# Mutating a nanobody against GldH

The target is gliding motility-associated lipoprotein GldH from Odoribacter.

Target sequence, possibly a single domain: MKRMLNLLGILAGLVLGTGCDHTTVGYLDVRNAGYRPDTVYFKAVLNPEDPEEARRIQFEIPWQTTPIEGVQGTLPISYQIRSIVCKQGQEEAIRQFRMIRKGVIELPWDHTVPRGDYIFNLQISNEGRSLAKDSLITIIIN

Starting nanobody, numbered sequentially: QVQLVETGGGLVQPGGSLRLSCTASGFISSAKYATWYRQAPGKQRELVAVINRGGRGTNYTDSVRGRFTISRDNTKNMVYLQMNSLKPEDTAVYYCNVESSSSWGQGTQVTVSS

Structure prediction before any mutation:
């Protein structure tokens, strides 16, 4: 009991000491951030008679963009959808679009996002930096 | 060869409902996806709805979204299409299929008319 309390006190002191000495500050450069292509098409309705679309249904293959390019900085770098600009379907878009690694934006194969144009504004972050980049990609649901 | 049998069609007034059923030679429970199509006279067959094996993933053509519901019962080897708020433009022969097989049933006629 008393020896356990002493170990906890030593551990608490070590944690405080290490917290004060963490000053690693990297860099984050998003000036050239972008997608190639920066306009992509996802379908609202799949055609099971098309072999590629049948595979998407059969294997539950999500719609995906390419990875983002032109981002440099201290790893790890995280990507978040900050906002989506669209004429309609905002609630469904926010609910169903997902950011995955390296800035890939993903939509389930069986999504219910309405047809339309969806313009993505991102937040790109690492330790110490967080930068907004607007209008990086347009996903057209058709 | 898959043998497809569609039932449940009929004559109904606008705003009415019908429930279509489909069997596929016992293949429904193992099918990775199932579909409903329809074909009106003089038109090409069009997709209506698709459902994945688990029954959780569905996709609908725009004109039926919110009015029609595809479902499956793997214990009964059945696929269903619940059609609500029917409109004259829903008049067609309705066909089911599983995994886009090349075999087609006779279909079931749905007529929406006052």
């Amino acid at each position: 009991m008393k020896r356990m309390l002493n170990l906890l006190g030593i551990l608490a002191g070590l944690v405080l000491g290490t917290g004060c000495d963490h000053t690693t500050v990297g860099y984050l450069d998003v000036r050239n951030a972008g997608y190639r292509p920066d306009t992509v098409y996802f379908k609202a309705v799949l055609n099971p008679e098309d072999p590629e679309e049948a595979r998407r249904i059969q294997f539950e293959i999500p719609w995906q963009t390419t990875p983002i390019e032109g981002v440099q900085g201290t790893l790890p770098i995280s990507y978040q959808i900050r906002s989506i600009v669209c004429k309609q379907g905002q609630e469904e878009a926010i609910r169903q679009f997902r950011m995955i690694r390296k800035g890939v934006i993903e939509l389930p194969w069986d999504h219910t996002v309405p047809r339309g144009d969806y313009i993505f504004n991102l937040q790109i972050s690492n330790e110490g930096r967080s930068l907004a980049k607007d209008s990086l990609i347009t996903i057209i649901i058709n | 060869q898959v043998q497809l049998v569609e039932t449940g069609g009929g004559l109904v007034q606008p705003g009415g409902s019908l429930r279509l059923s489909c069997t596929a030679s016992g293949f429904i429970s193992s099918a990775k996806y199932a579909t409903w199509y329809r074909q009106a006279p003089g038109k090409q067959r069009e997709l209506v709805a698709v459902i994945n094996r688990g029954g959780r993933g569905t996709n609908y053509t725009d004109s039926v979204r919110g009015r029609f519901t595809i479902s499956r019962d793997n214990t009964k080897n059945m696929v269903y299409l619940q059609m609500n708020s029917l409109k004259p433009e829903d008049t067609a022969v309705y066909y089911c299929n599983v995994e886009s097989s090349s075999s087609w049933g006779q279909g079931t006629q749905v007529t929406v008319s006052s």

All structures and changes in binding here are computed predictions, not laboratory measurements.

## Candidate 1: p.Ser100Tyr

Problem: What does p.Ser100Tyr do in the binder's CDR3 loop?

Solution: Predicted affinity decreases sharply, so the starting design stays. Ser100 hydrogen-bonds to the backbone of target Pro48, whereas the tyrosine variant cannot be placed reliably. A rigid aromatic ring may fit poorly here.

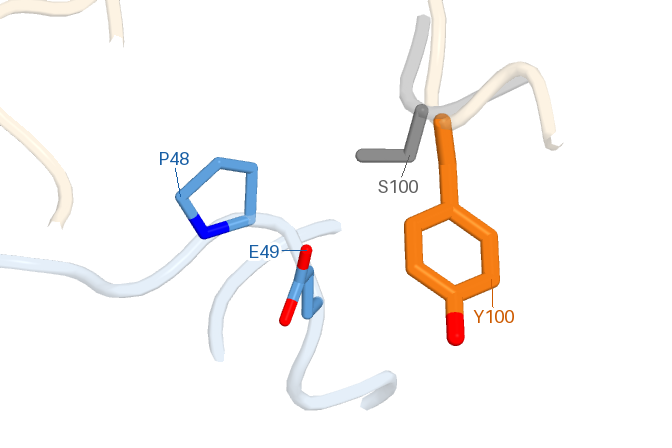
Mutation p.Ser100Tyr, with the old side chain gray, the new one orange, and target Pro48 and Glu49 blue. These views use one predicted model apiece and draw its polar contacts as dashes; a bond that most other predictions lack is treated as absent in the text.

## Candidate 2: p.Asn52Val and p.Asn59Phe

Problem: How do the hydrophobic CDR2 mutations p.Asn52Val and p.Asn59Phe fare?

Solution: The pair is predicted to be damaging and is dropped. Binder Asn52 hydrogen-bonds to target Glu60, and binder Asn59 to the target backbone at Ala44 and Leu46. Neither replacement side chain can make such bonds, and the new pose is uncertain.

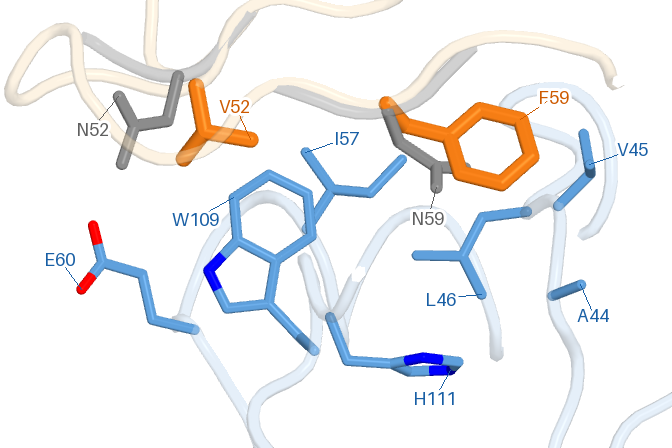
Mutations p.Asn52Val and p.Asn59Phe overlaid on the earlier pose, with target Ala44, Leu46, Glu60 and Trp109.

## Candidate 3: p.Val50Ile

Problem: What follows from adding one carbon in CDR2 with p.Val50Ile?

Solution: Predicted affinity increases greatly, making this the best design so far. Valine touches only target Ile57, while isoleucine also reaches Leu46 and Pro48. The longer side chain probably fills this hydrophobic patch more completely.

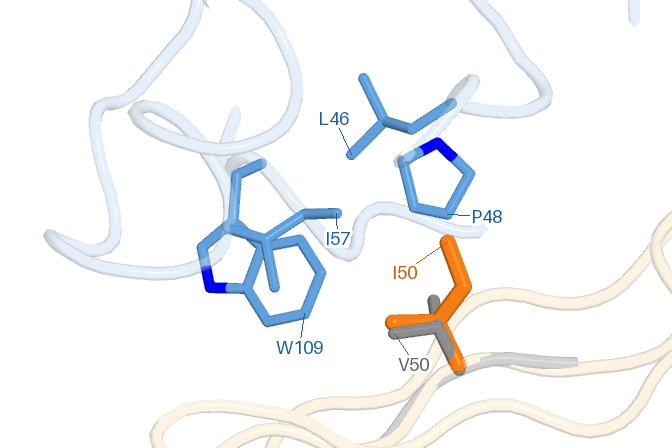
Mutation p.Val50Ile with target Leu46, Pro48, Ile57 and Trp109.

## Candidate 4: p.Ile50Val and p.Arg53Ser

Problem: What if p.Ile50Val accompanies p.Arg53Ser in CDR2?

Solution: A large decrease in predicted affinity rules the pair out. Binder position 50 loses target Leu46 and Pro48, while neither residue at 53 makes a lasting contact. Given candidate 3, the lost packing is the likely cause.

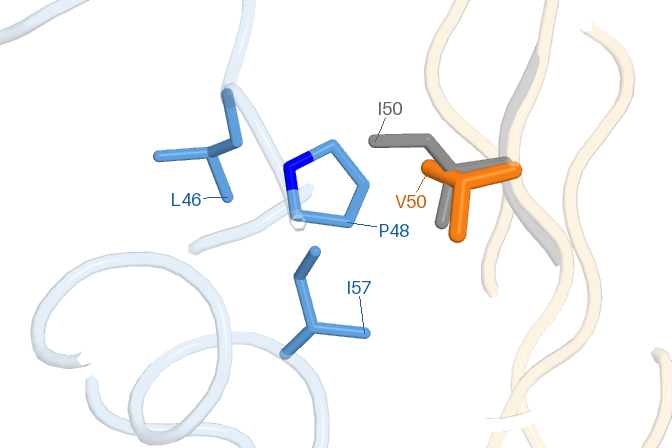
Mutation p.Ile50Val with target Leu46, Pro48 and Ile57.

## Candidate 5: p.Lys32Tyr and p.Gly57Asn

Problem: How does the binder respond to p.Lys32Tyr in CDR1 with p.Gly57Asn in CDR2?

Solution: The combination is predicted to be very damaging and is discarded. Binder Lys32 rests against target Gln58, and binder Gly57 grazes target Trp109 and Asp110. The variant has no dependable pose. Space beside the glycine may be tight, but either mutation could be responsible.

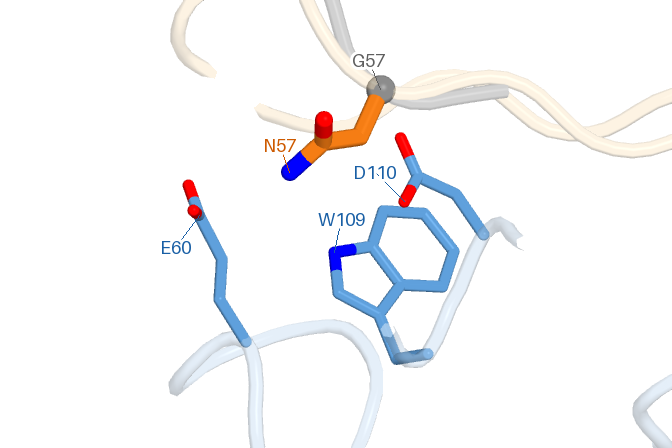
Mutation p.Gly57Asn overlaid on the earlier pose, with target Glu60, Trp109 and Asp110.

## Candidate 6: p.Gly54Ser and p.Ser100Asn

Problem: What comes of p.Gly54Ser in CDR2 plus p.Ser100Asn in CDR3?

Solution: Predicted affinity increases, and both mutations carry forward. Binder position 54 has no stable contact before or after. Position 100 trades its hydrogen bond to the target's Pro48 backbone for a light touch on Pro48 and Glu49. These contacts do not explain the gain.

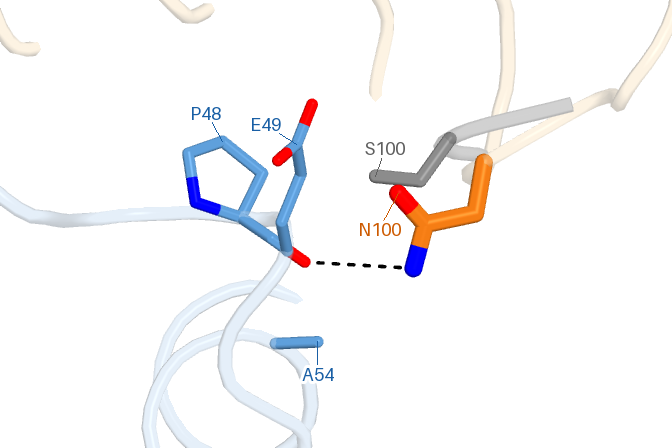
Mutation p.Ser100Asn with target Pro48, Glu49 and Ala54.

## Candidate 7: p.Ile50Val and p.Asn100Lys

Problem: Where does p.Ile50Val in CDR2 lead when paired with p.Asn100Lys in CDR3?

Solution: Predicted affinity decreases steeply, and neither is kept. Ile50 sits against target Pro48 and Ile57, and Asn100 brushes target Pro48 and Glu49, but the variant's placement is unclear. The result fits valine's earlier showing, although lysine may contribute.

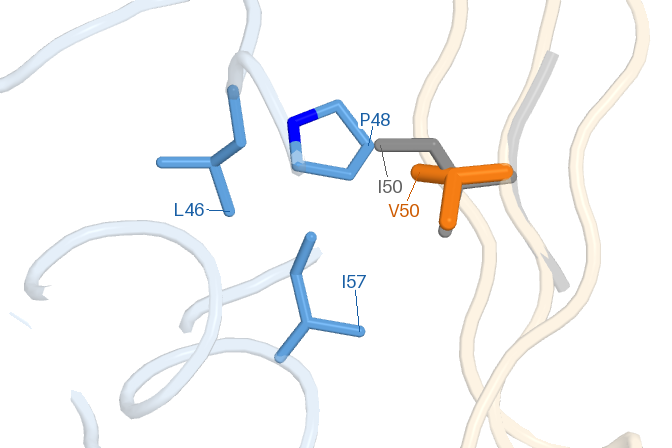
Mutation p.Ile50Val beside target Leu46, Pro48 and Ile57.

## Candidate 8: p.Ile50Gly and p.Asn100Ser

Problem: What about smaller residues at the same positions, p.Ile50Gly and p.Asn100Ser?

Solution: This pair is predicted to be damaging, so the best design so far stands. Gly50 loses isoleucine's packing and only skims target Val45, while Ser100 holds no consistent contact.

The binder also shifts. Its Lys32 gains a salt bridge to target Glu60, and its Lys32 and Tyr33 hydrogen-bond to the target backbone, but its Leu47 and Asn52 let go of target Pro48 and Glu60, respectively. The new bonds may partly offset the losses.

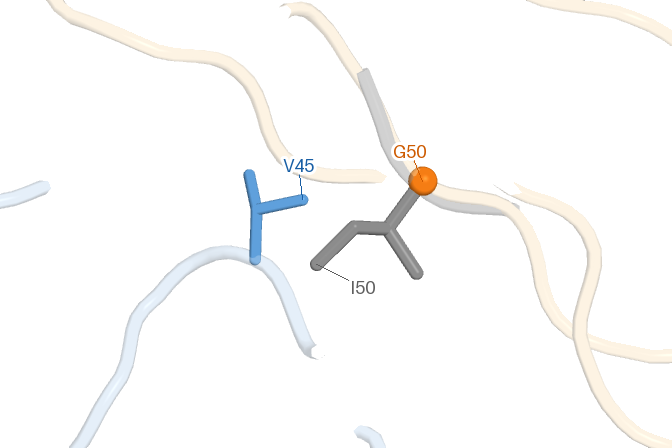
Mutation p.Ile50Gly with target Val45, the old binder overlaid on the new pose.

## Candidate 9: p.Tyr33Phe and p.Asn52Ser

Problem: What is the effect of p.Tyr33Phe in CDR1 with p.Asn52Ser in CDR2?

Solution: Together they are predicted to be advantageous and join the best design so far. Phe33 keeps tyrosine's contacts with target Ile57 and Gln58 and adds Pro48 and Ala54. Ser52 still lies against target Trp109 but lacks the hydrogen bond to Glu60, and binder Lys32 leaves target Gln58. A ring without its hydroxyl may suit this largely nonpolar surface, though neither mutation is tested alone.

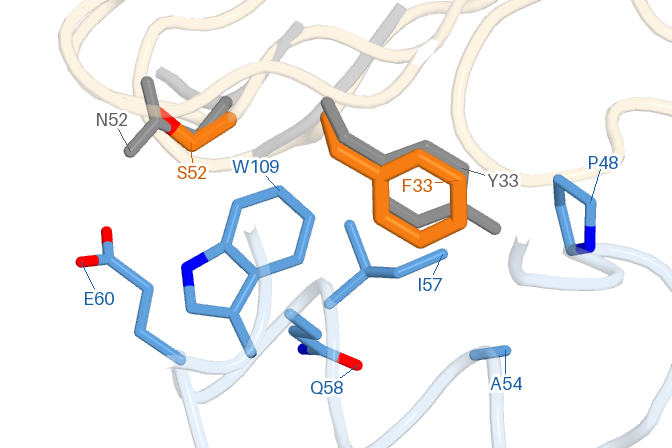
Mutations p.Tyr33Phe and p.Asn52Ser with target Pro48, Ala54, Ile57, Gln58, Glu60 and Trp109.

## Candidate 10: p.Gly57Ala and p.Thr58Ser

Problem: How do the conservative CDR2 mutations p.Gly57Ala and p.Thr58Ser fare?

Solution: They greatly decrease predicted affinity and are set aside. Binder Gly57 lightly touches target Trp109 and Asp110, and the backbone of binder Thr58 hydrogen-bonds to that aspartate. No convincing pose emerges for the variant. Adding one methyl group and removing another may disturb this close backbone approach.

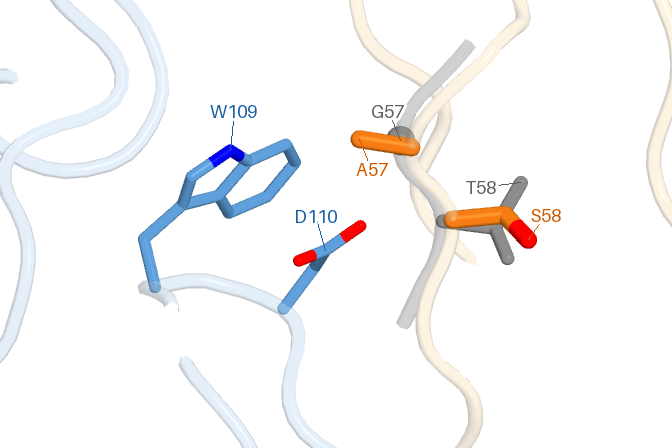
Mutations p.Gly57Ala and p.Thr58Ser with target Trp109 and Asp110.

## Candidate 11: p.Asn100Arg

Problem: What happens when p.Asn100Arg puts a positive charge in CDR3?

Solution: It is predicted to be tolerated, with no clear gain, so asparagine stays. In the current model, Asn100 hydrogen-bonds to the backbone of target Pro48. Arginine instead lies against target Pro51 and Ala54, its flexibility perhaps allowing an even trade.

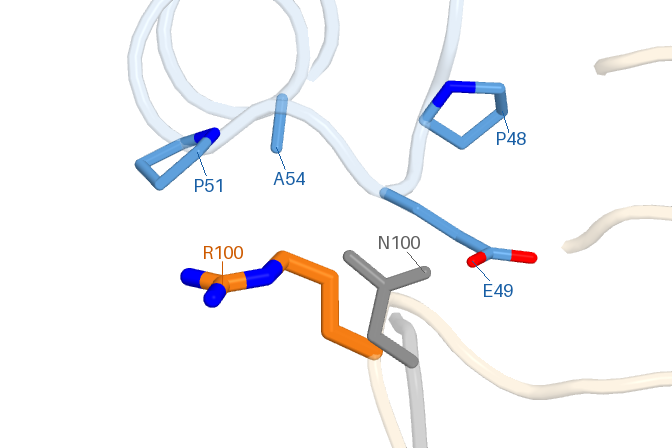
Mutation p.Asn100Arg with target Pro48, Glu49, Pro51 and Ala54.

## Candidate 12: p.Arg53Gln

Problem: What does removing a CDR2 charge with p.Arg53Gln do?

Solution: Predicted affinity is essentially unchanged, and arginine is retained. Binder Arg53 now hydrogen-bonds to the backbone of target Gln58, while its replacement finds no regular partner. That bond appears dispensable.

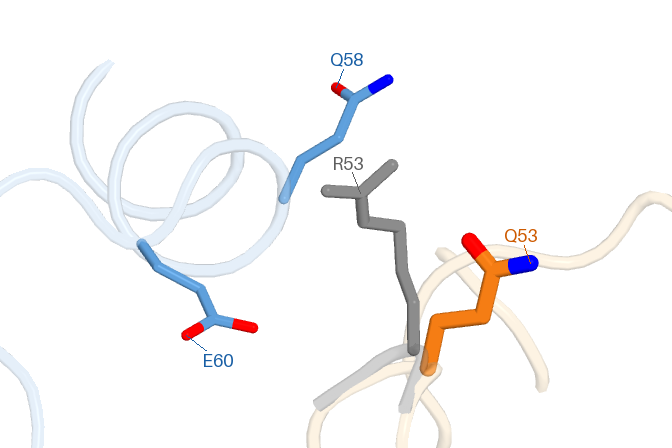
Mutation p.Arg53Gln with target Gln58 and Glu60.

## Candidate 13: p.Arg53Leu

Problem: How does the hydrophobic p.Arg53Leu fare at the same site?

Solution: Leucine decreases predicted affinity and is not adopted. The backbone bond to target Gln58 disappears again, although binder Lys32 regains contact with that residue. Since glutamine loses the bond without cost, this position may simply prefer a polar side chain.

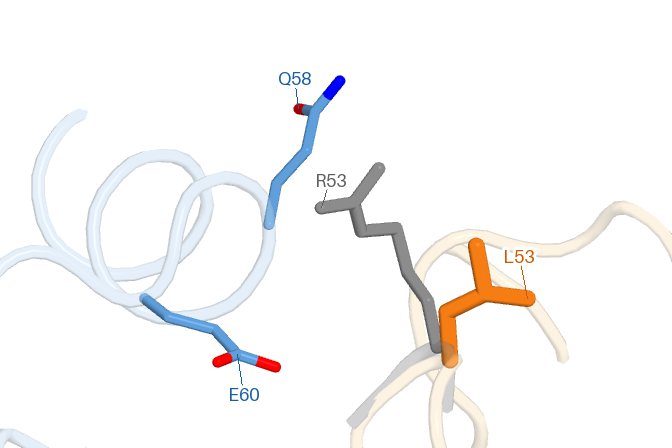
Mutation p.Arg53Leu with target Gln58 and Glu60.

## Candidate 14: p.Phe33Lys and p.Asn59Val

Problem: What results from p.Phe33Lys in CDR1 and p.Asn59Val in CDR2?

Solution: The pair is predicted to be severely damaging and is rejected. The binder adopts a different pose, with Lys33 hydrogen-bonding to target Gln58 and leaning on it and Phe59. Binder Val59 meets target Ala54 and Ile57, replacing the backbone bonds to Ala44 and Leu46. Losing the ring, those bonds or both may undo the original fit.

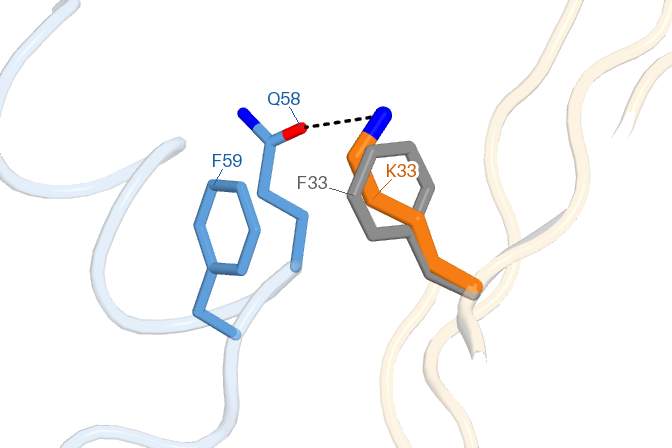
Mutation p.Phe33Lys with target Gln58 and Phe59, the old binder overlaid on the new pose.

## Candidate 15: p.Phe33Gly and p.Thr35Asn

Problem: What do p.Phe33Gly and p.Thr35Asn do together in CDR1?

Solution: Predicted affinity decreases markedly, so neither carries forward. Both original residues press against target Pro48, and the variant cannot be positioned with confidence. Glycine has nothing to replace the ring's broad packing, a plausible cause, though asparagine's share is unknown.

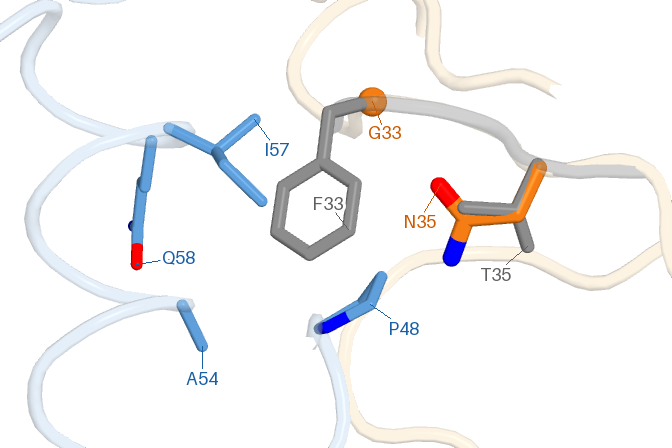
Mutations p.Phe33Gly and p.Thr35Asn overlaid on the earlier pose, with target Pro48, Ala54, Ile57 and Gln58.

## The final design

Candidate 9 is the best overall, with predicted affinity far above the start. It carries p.Tyr33Phe, p.Val50Ile, p.Asn52Ser, p.Gly54Ser and p.Ser100Asn.

Final sequence: QVQLVETGGGLVQPGGSLRLSCTASGFISSAKFATWYRQAPGKQRELVAIISRSGRGTNYTDSVRGRFTISRDNTKNMVYLQMNSLKPEDTAVYYCNVENSSSWGQGTQVTVSS

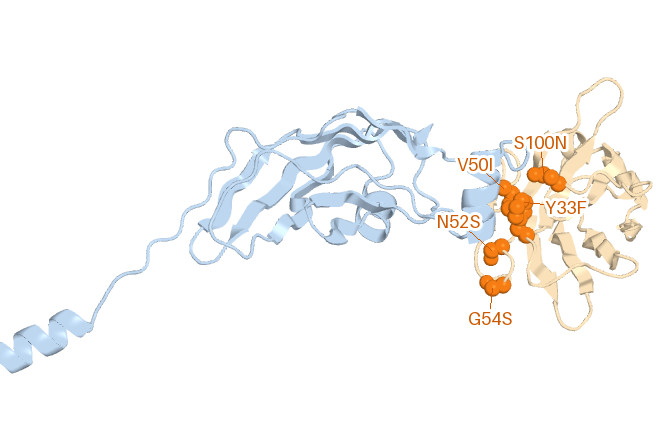
The final complex, with the target pale blue, the binder pale orange and the mutated side chains as orange spheres.

## What GldH wants from a binder

The predictions favor hydrophobic packing around target Leu46 and Pro48, in a loop, and Ile57, in a helix. Isoleucine at binder position 50 has the clearest support. Binder Phe33, introduced alongside Ser52, extends the packing, while Thr35 and framework Leu47 also meet target Pro48.

The favored design keeps polar contacts too: binder Asn59 bonds to the target backbone at Ala44 and Leu46, the backbone of binder Thr58 to target Asp110, and framework Asp62 forms a salt bridge with target Arg115. Binder position 100 accepts asparagine or arginine, and position 53 arginine or glutamine.

In the binder, the predictions argue against shortening Ile50, placing tyrosine at 100 or placing leucine at 53. On the evidence of paired mutations only, they also favor keeping the ring at 33 and leaving Gly57, Thr58 and Asn59 intact.